Side-chain changes in a nanobody designed against a Flammeovirga DUF4920 domain-containing protein

Target sequence: MKFIYLAFFSILLFFSCEQKPSQEMSYFGDTFEVENTIASTDLKSKLGQEETVNVQLEGEITGVCQKKGCWMTMPMGEGEKDVFVKFKDYKFFVPKDAAGKKAVIKGIAKKEVIDVATLKHYAEDAGKTEEEIAKIDAPEVKYTFMAEGVAIEN

Starting nanobody sequence: QVQLQESGGGLVQAGGSLRLSCAASGRTDIIDATGWYRQAPGKERELVATIWITGILVYADSVRGRFTIARDNAKNTVYLQMNSLNPEDTAVYYCNALRIIPVLNEDIDYWGQGTQVTVSS

Here is the predicted structure of the unmutated complex.
């Protein structure tokens, strides 16, 4: 009886000591305290019916602009298009090789509804095929993020 | 949808100056940034300078303090003033216009045909 409780207590202490190593972060744009983050995959529910929210998002960088590092993406969840992250006033950029790294972004998220006609125009301008354009048949909710600062895990 | 025409390239002695021009036509209202790239023989194309629609200027470290980018909105023209040129600045210089399409998570580059800059020692 007592030995079982001691072993169980040791397991609980082991779980209580399971602390992540401190993370070295590289900052781009404004520096900030990483606090009160939500997963990027929770942005949709955090925003709810509001048009905008001021928040820190945490997640993996899924893409970076290969020309200038002037935008990046983070995941929104299964079946969702990634959130598009732009940088305040284009005053700073992220490394072009940052995709796959964990990051925290601080700023303002926004959603908007893009109608079919507008989506087709964007696709045409981007050089999509007639077949790809024809598949556009419903409005899309687009999430964007204006980042004041980005912290990227080393 | 966007056409870019470079001019002002040529041969110049080291320490000299050139001014490149990039005239834009077509859908110029969709452009988020205009700038200059260069490609030396056997090298990858590299960014030289960019002027954003917000007015923010970006320079490569190799040209900072020697090159100045400026925009004339009335003429839809972007200029690159190149001072204190050295032989390492020898390249084909390309005008670039960037359009960002957030809803697609994409961007589009429009390119000019290029203008040769040759800096002799």
């Amino acid at each position: 009886m007592k030995f079982i409780y001691l072993a169980f207590f040791s397991i609980l202490l082991f779980f209580s000591c399971e602390q992540k190593p401190s993370q070295e972060m590289s900052y781009f744009g404004d520096t900030f305290e990483v606090e009160n983050t939500i997963a990027s995959t929770d942005l949709k529910s955090k925003l709810g019916q509001e048009e905008t929210v001021n928040v820190q998002l945490e997640g993996e960088i899924t893409g970076v602009c290969q020309k200038k590092g002037c935008w990046m993406t983070m995941p929104m969840g299964e079946g969702e298009k990634d959130v598009f992250v732009k940088f305040k006033d284009y005053k700073f950029f992220v490394p072009k090789d940052a995709a796959g790294k964990k990051a925290v972004i601080k700023g303002i998220a926004k959603k908007e509804v893009i109608d079919v006609a507008t989506l087709k125009h964007y696709a045409e301008d981007a050089g999509k095929t007639e077949e790809e354009i024809a598949k556009i048949d419903a409005p899309e909710v687009k999430y964007t993020f204006m980042a004041e600062g980005v912290a990227i895990e080393n | 949808q966007v056409q870019l025409q470079e001019s002002g390239g040529g041969l110049v002695q080291a320490g000299g100056s050139l001014r490149l021009s990039c005239a834009a036509s077509g859908r110029t209202d969709i452009i988020d940034a205009t700038g200059w790239y260069r490609q030396a023989p056997g090298k990858e194309r590299e960014l030289v300078a960019t002027i954003w629609i917000t007015g923010i200027l970006v320079y490569a470290d190799s040209v900072r303090g020697r090159f100045t980018i400026a925009r004339d909105n009335a003429k839809n023209t972007v200029y690159l003033q190149m001072n204190s040129l050295n032989p390492e600045d020898t390249a084909v210089y390309y005008c670039n216009a960037l359009r960002i399409i957030p809803v697609l998570n994409e961007d589009i580059d429009y390119w000019g045909q290029g203008t040769q800059v040759t800096v002799s020692s």

The site includes target loop residues K67, K68, C70, W71, Y90 and F93, strand residues F84 and K142, and a helix bearing Y122, D125 and A126. The nanobody meets it mainly through CDR3, with help from CDR2 and the framework. Numbering is sequential along each chain and follows no antibody scheme. Nothing here has been made or measured, and all structures and binding effects are predictions. Each round alters the baseline, meaning the best nanobody so far.

Round 1 makes L98->G + I101->P in CDR3. L98 only grazes target K68 and C70, while I101 rests against target Y122. The modelled interaction gets much weaker, and the pair is discarded. No reliable bound arrangement emerges, so there are no new contacts to interpret. Glycine loosens a backbone and proline constrains it, so either could upset the loop's shape.

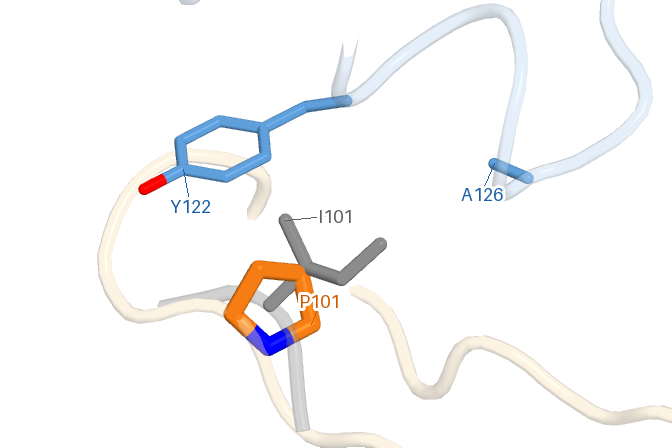
I101->P near target Y122 and A126, with the old side chain gray, the new one orange and target residues blue. These views use one predicted model apiece and draw its polar contacts as dashes; the text follows the consensus of the predictions, so the two can differ.

Round 2 reverses a CDR3 charge with E106->R, where the glutamate forms a salt bridge to target K128. The modelled interaction is about as strong as before, and E106 stays. The arginine gives up the bridge and lies against target A126. That ion pair may be worth little, as is common where water competes for charged groups.

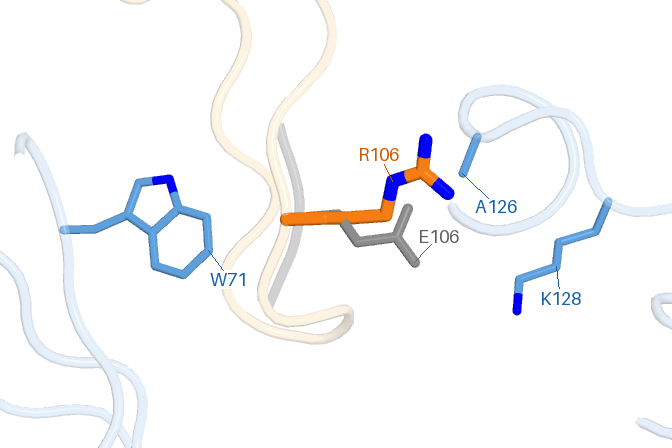
E106->R with target W71, A126 and K128.

In round 3, V103->T replaces a CDR3 valine that touches target L119, Y122 and K142 and makes a backbone hydrogen bond to target K81. Little happens to the modelled interaction, so the baseline stands. Threonine retains only the Y122 contact. Its similar branched shape may suffice here, although the contacts alone would suggest a loss.

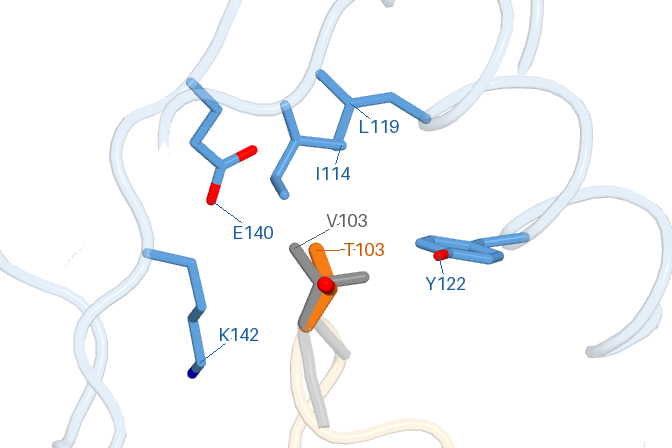
V103->T among target I114, L119, Y122, E140 and K142.

Round 4 combines R99->Q + I108->V, both facing the target helix from CDR3. R99 forms a salt bridge to target D125, and I108 touches target A126. The modelled interaction gets stronger, and both changes enter the baseline. Q99 hydrogen-bonds to D125, and V108 still reaches A126. Elsewhere, nanobody T54 gains a hydrogen bond to the backbone of target D89, and nanobody L98 settles against target K68. Smaller side chains may let the nanobody seat better, but this round cannot divide the credit.

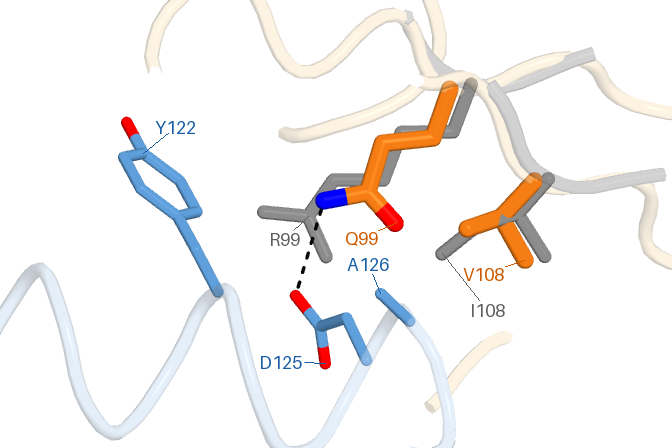
R99->Q + I108->V beside target Y122, D125 and A126.

Round 5 applies V108->L to the valine beside target A126. The result is a weaker modelled interaction, and valine is retained. Leucine touches target D125 as well as A126, but nanobody Q99 loses its packing against D125 and nanobody V58 leaves target F93. Leucine branches farther from the backbone than valine or isoleucine, and that shape may displace its neighbours.

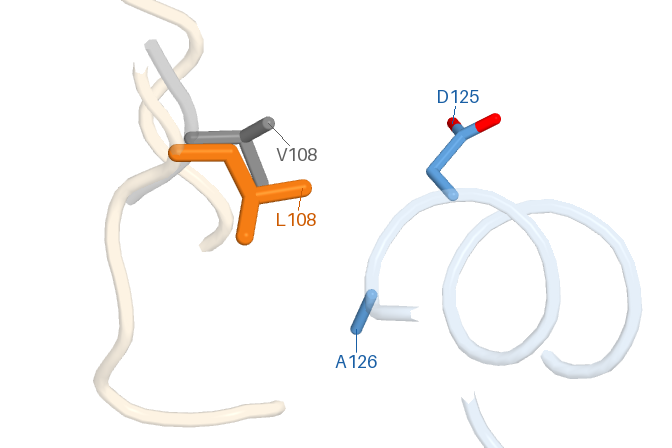
V108->L next to target D125 and A126.

Round 6 tests L98->F near the start of CDR3, where leucine contacts target K68. This strengthens the modelled interaction, and F98 is carried forward. The ring spans target K67, K68 and C70, although nanobody N105 and D107 lose some packing. A broad nonpolar face probably suits the cysteine and the hydrocarbon stems of the two lysines.

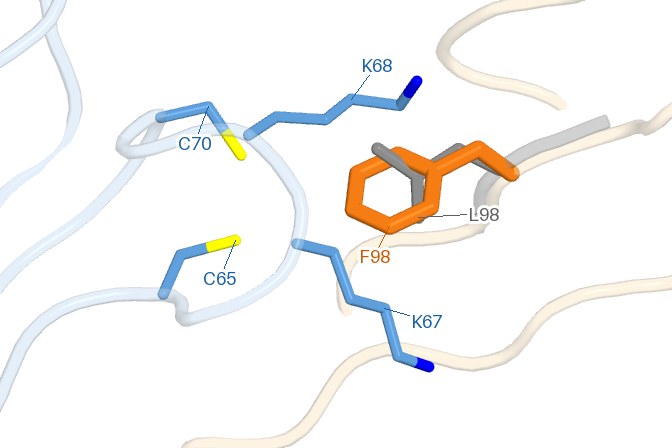
L98->F with target C65, K67, K68 and C70.

In round 7, Q99->K replaces the glutamine that hydrogen-bonds to target D125. The modelled interaction weakens, so Q99 remains. Despite its complementary charge, lysine finds no lasting partner on the target. The likely cost is a lost hydrogen bond with no salt bridge to replace it.

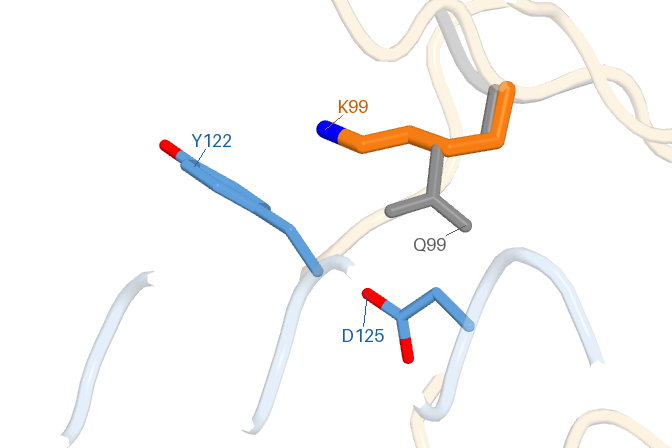
Q99->K near target Y122 and D125.

Round 8 turns to CDR2 with I56->T, where isoleucine lies against target Y90 and K91. A stronger modelled interaction follows, and T56 joins the baseline. Threonine keeps both contacts and adds a hydrogen bond to the backbone of target D89. It seems to suit this loop by offering a hydroxyl while preserving a compact branched shape.

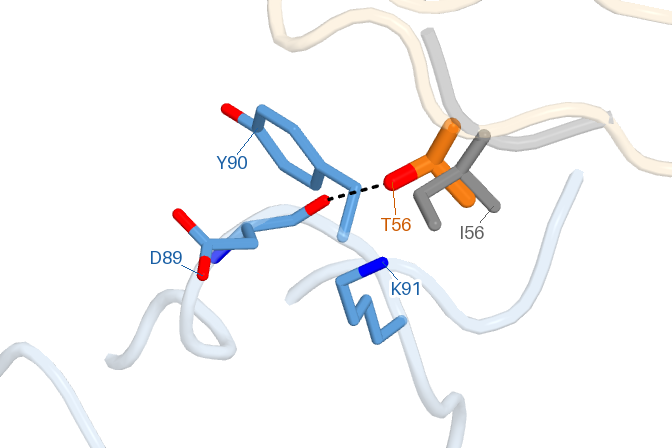
I56->T with target D89, Y90 and K91.

Round 9 pairs F98->Q + P102->L in CDR3. F98 covers target K67, K68 and C70, and P102 touches target F84. Together they make the modelled interaction weaker, and neither is kept. Q98 offers only a hydrogen bond to K68, while L102 reaches target F84, K142 and T144. Nanobody Y37 loses its hydrogen bond to K68, and nanobody D107 its salt bridge to K67. Removing the ring is a plausible cause, though the leucine may contribute.

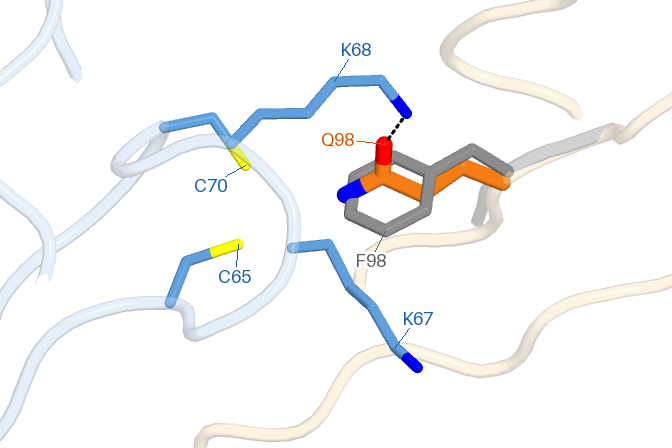
F98->Q with target C65, K67, K68 and C70.

Round 10 introduces L104->F at a CDR3 leucine resting on target Y122. The modelled interaction holds roughly steady, and the baseline keeps L104. Phenylalanine additionally reaches target A123 and K128, while nanobody V103 loses contact with target K142. The extra surface may simply be offset by rearrangement nearby.

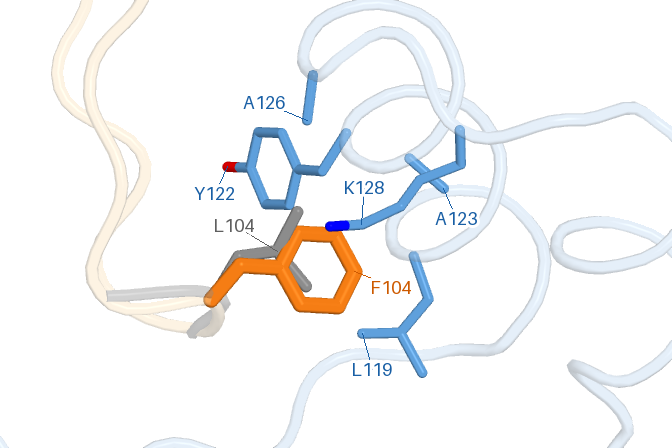
L104->F among target L119, Y122, A123, A126 and K128.

In round 11, Y110->E alters a tyrosine at the end of CDR3 that just brushes target D125. There is no appreciable shift in the modelled interaction, and the change is dropped. Glutamate makes no persistent target contact, which suggests that this position is peripheral.

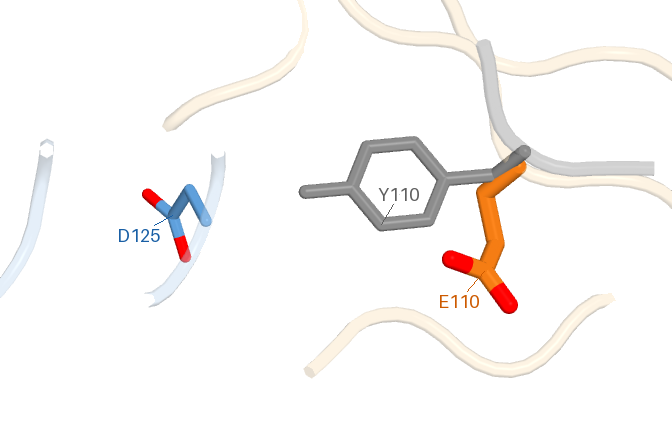
Y110->E near target D125.

Round 12 makes Q99->E + D107->E in CDR3. Q99 hydrogen-bonds to target D125, while D107 forms a salt bridge to target K67 and a hydrogen bond to target W71. The modelled interaction stays about level, so the pair is not adopted. E99 still lies against D125, now with like charges close together. E107 keeps the W71 bond and touches target C65 and K67, but loses the bridge. These contacts do not explain why the pair is tolerated.

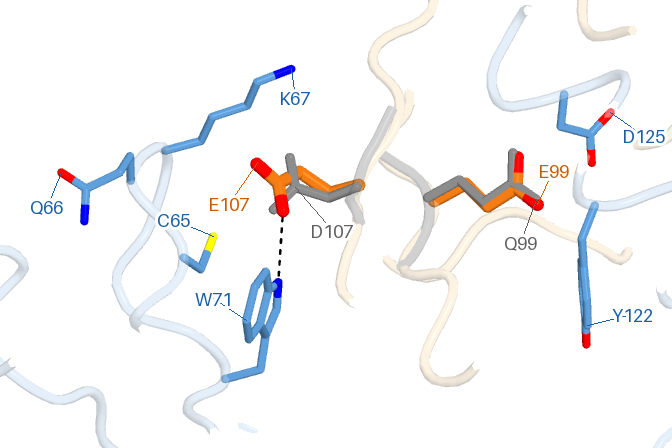
Q99->E + D107->E with target C65, Q66, K67, W71, Y122 and D125.

Round 13, V108->I, restores the starting residue where valine now only skims target K67, D125 and A126. The strength of the modelled interaction is essentially unchanged, and V108 stays. Isoleucine sits against A126. Either beta-branched residue appears to fit, which points to R99->Q as the likelier source of the gain in round 4, although the baseline has since changed.

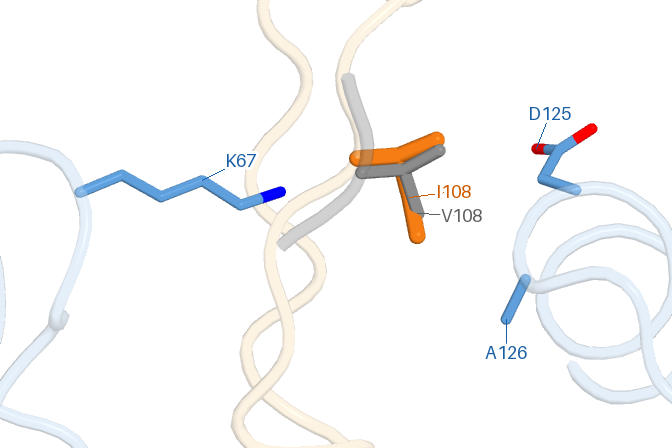
V108->I beside target K67, D125 and A126.

Round 14 tries I100->Q at the CDR3 isoleucine nestled among target W71, F84 and Y90. The modelled interaction becomes far weaker, and I100 is retained. Glutamine touches and hydrogen-bonds to Y90 but loses W71 and F84. This aromatic cluster probably needs a nonpolar occupant, and one hydrogen bond is poor compensation.

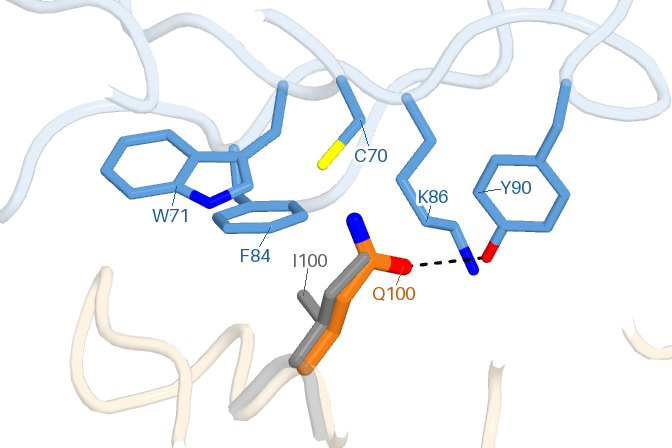
I100->Q with target C70, W71, F84, K86 and Y90.

In round 15, P102->G removes the CDR3 proline ring that contacts target F84. The modelled interaction is much the same, leaving the baseline as it is. Glycine is only marginally in contact with target F84 and K142, while nanobody I101 gains target D125 and A126. Neither the proline's packing nor its rigidity seems essential.

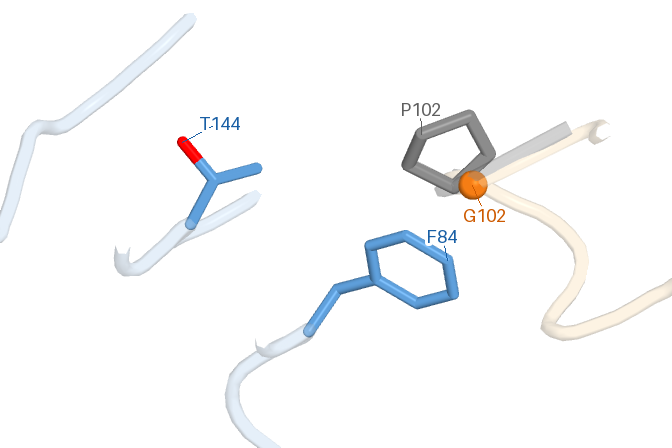
P102->G near target F84 and T144.

Round 16 combines I100->V + P102->M. I100 contacts target W71, F84 and Y90, and P102 shares F84. Again the modelled interaction scarcely moves, and neither change is taken up. V100 keeps W71 and F84 but loses Y90, while M102 touches F84 and target T144. Set beside round 14, this suggests that nonpolar contact with W71 and F84 matters most, though methionine could be offsetting a small loss.

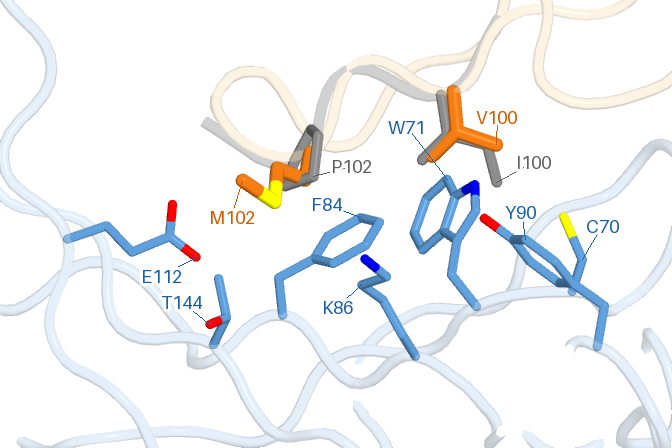
I100->V + P102->M with target C70, W71, F84, K86, Y90, E112 and T144.

Round 17 makes W52->F + T56->Q in CDR2. W52 lies against target K68, C70, Y90 and F93, while T56 touches target Y90 and K91 and bonds to the backbone of target D89. The modelled interaction gets weaker, and the pair is set aside. F52 keeps all four partners, whereas Q56 retains only Y90. The lost threonine contacts would fit round 8, but the smaller ring at 52 could also be responsible.

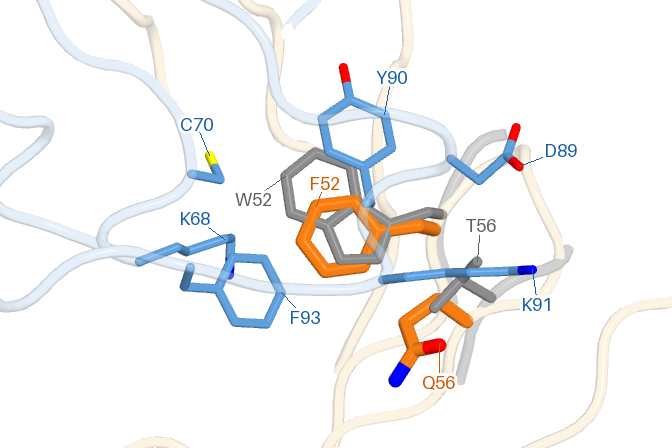
W52->F + T56->Q with target K68, C70, D89, Y90, K91 and F93.

The best design is the baseline from round 8, carrying I56->T + L98->F + R99->Q + I108->V. Its modelled interaction is much stronger than that of the starting nanobody, and its interface is predicted with confidence.

Final nanobody sequence: QVQLQESGGGLVQAGGSLRLSCAASGRTDIIDATGWYRQAPGKERELVATIWITGTLVYADSVRGRFTIARDNAKNTVYLQMNSLNPEDTAVYYCNAFQIIPVLNEDVDYWGQGTQVTVSS

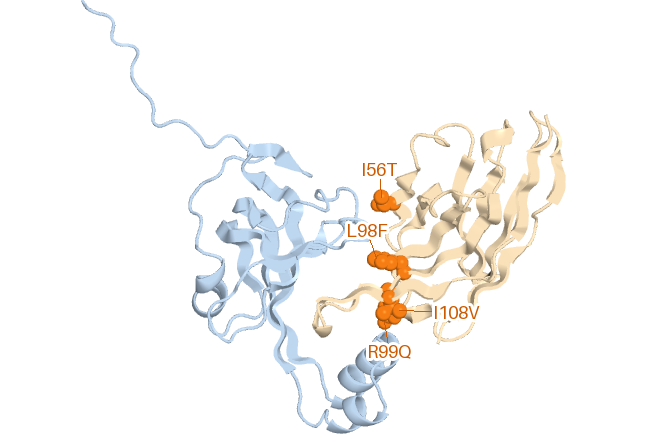
The final complex, with the target pale blue, the nanobody pale orange and side chains that differ from the start as orange spheres.

Against this target, the predictions favor nonpolar packing supported by short-reaching hydrogen bonds. They call for a branched hydrophobic residue at nanobody position 100 against target W71 and F84, and an aromatic ring at 98 across target K67, K68 and C70. Threonine is preferred at 56 for the backbone of target D89, alongside nanobody W52 on target Y90 and F93. At the target helix, they favor glutamine at 99 facing D125 and valine or isoleucine at 108. Nanobody positions 102, 103, 104, 106 and 110 each tolerate a substitution, and extra contacts there bring no predicted gain. The changes to avoid, on these predictions, are glutamine at 100, lysine at 99 and leucine at 108, along with the pairs L98->G + I101->P, F98->Q + P102->L and W52->F + T56->Q.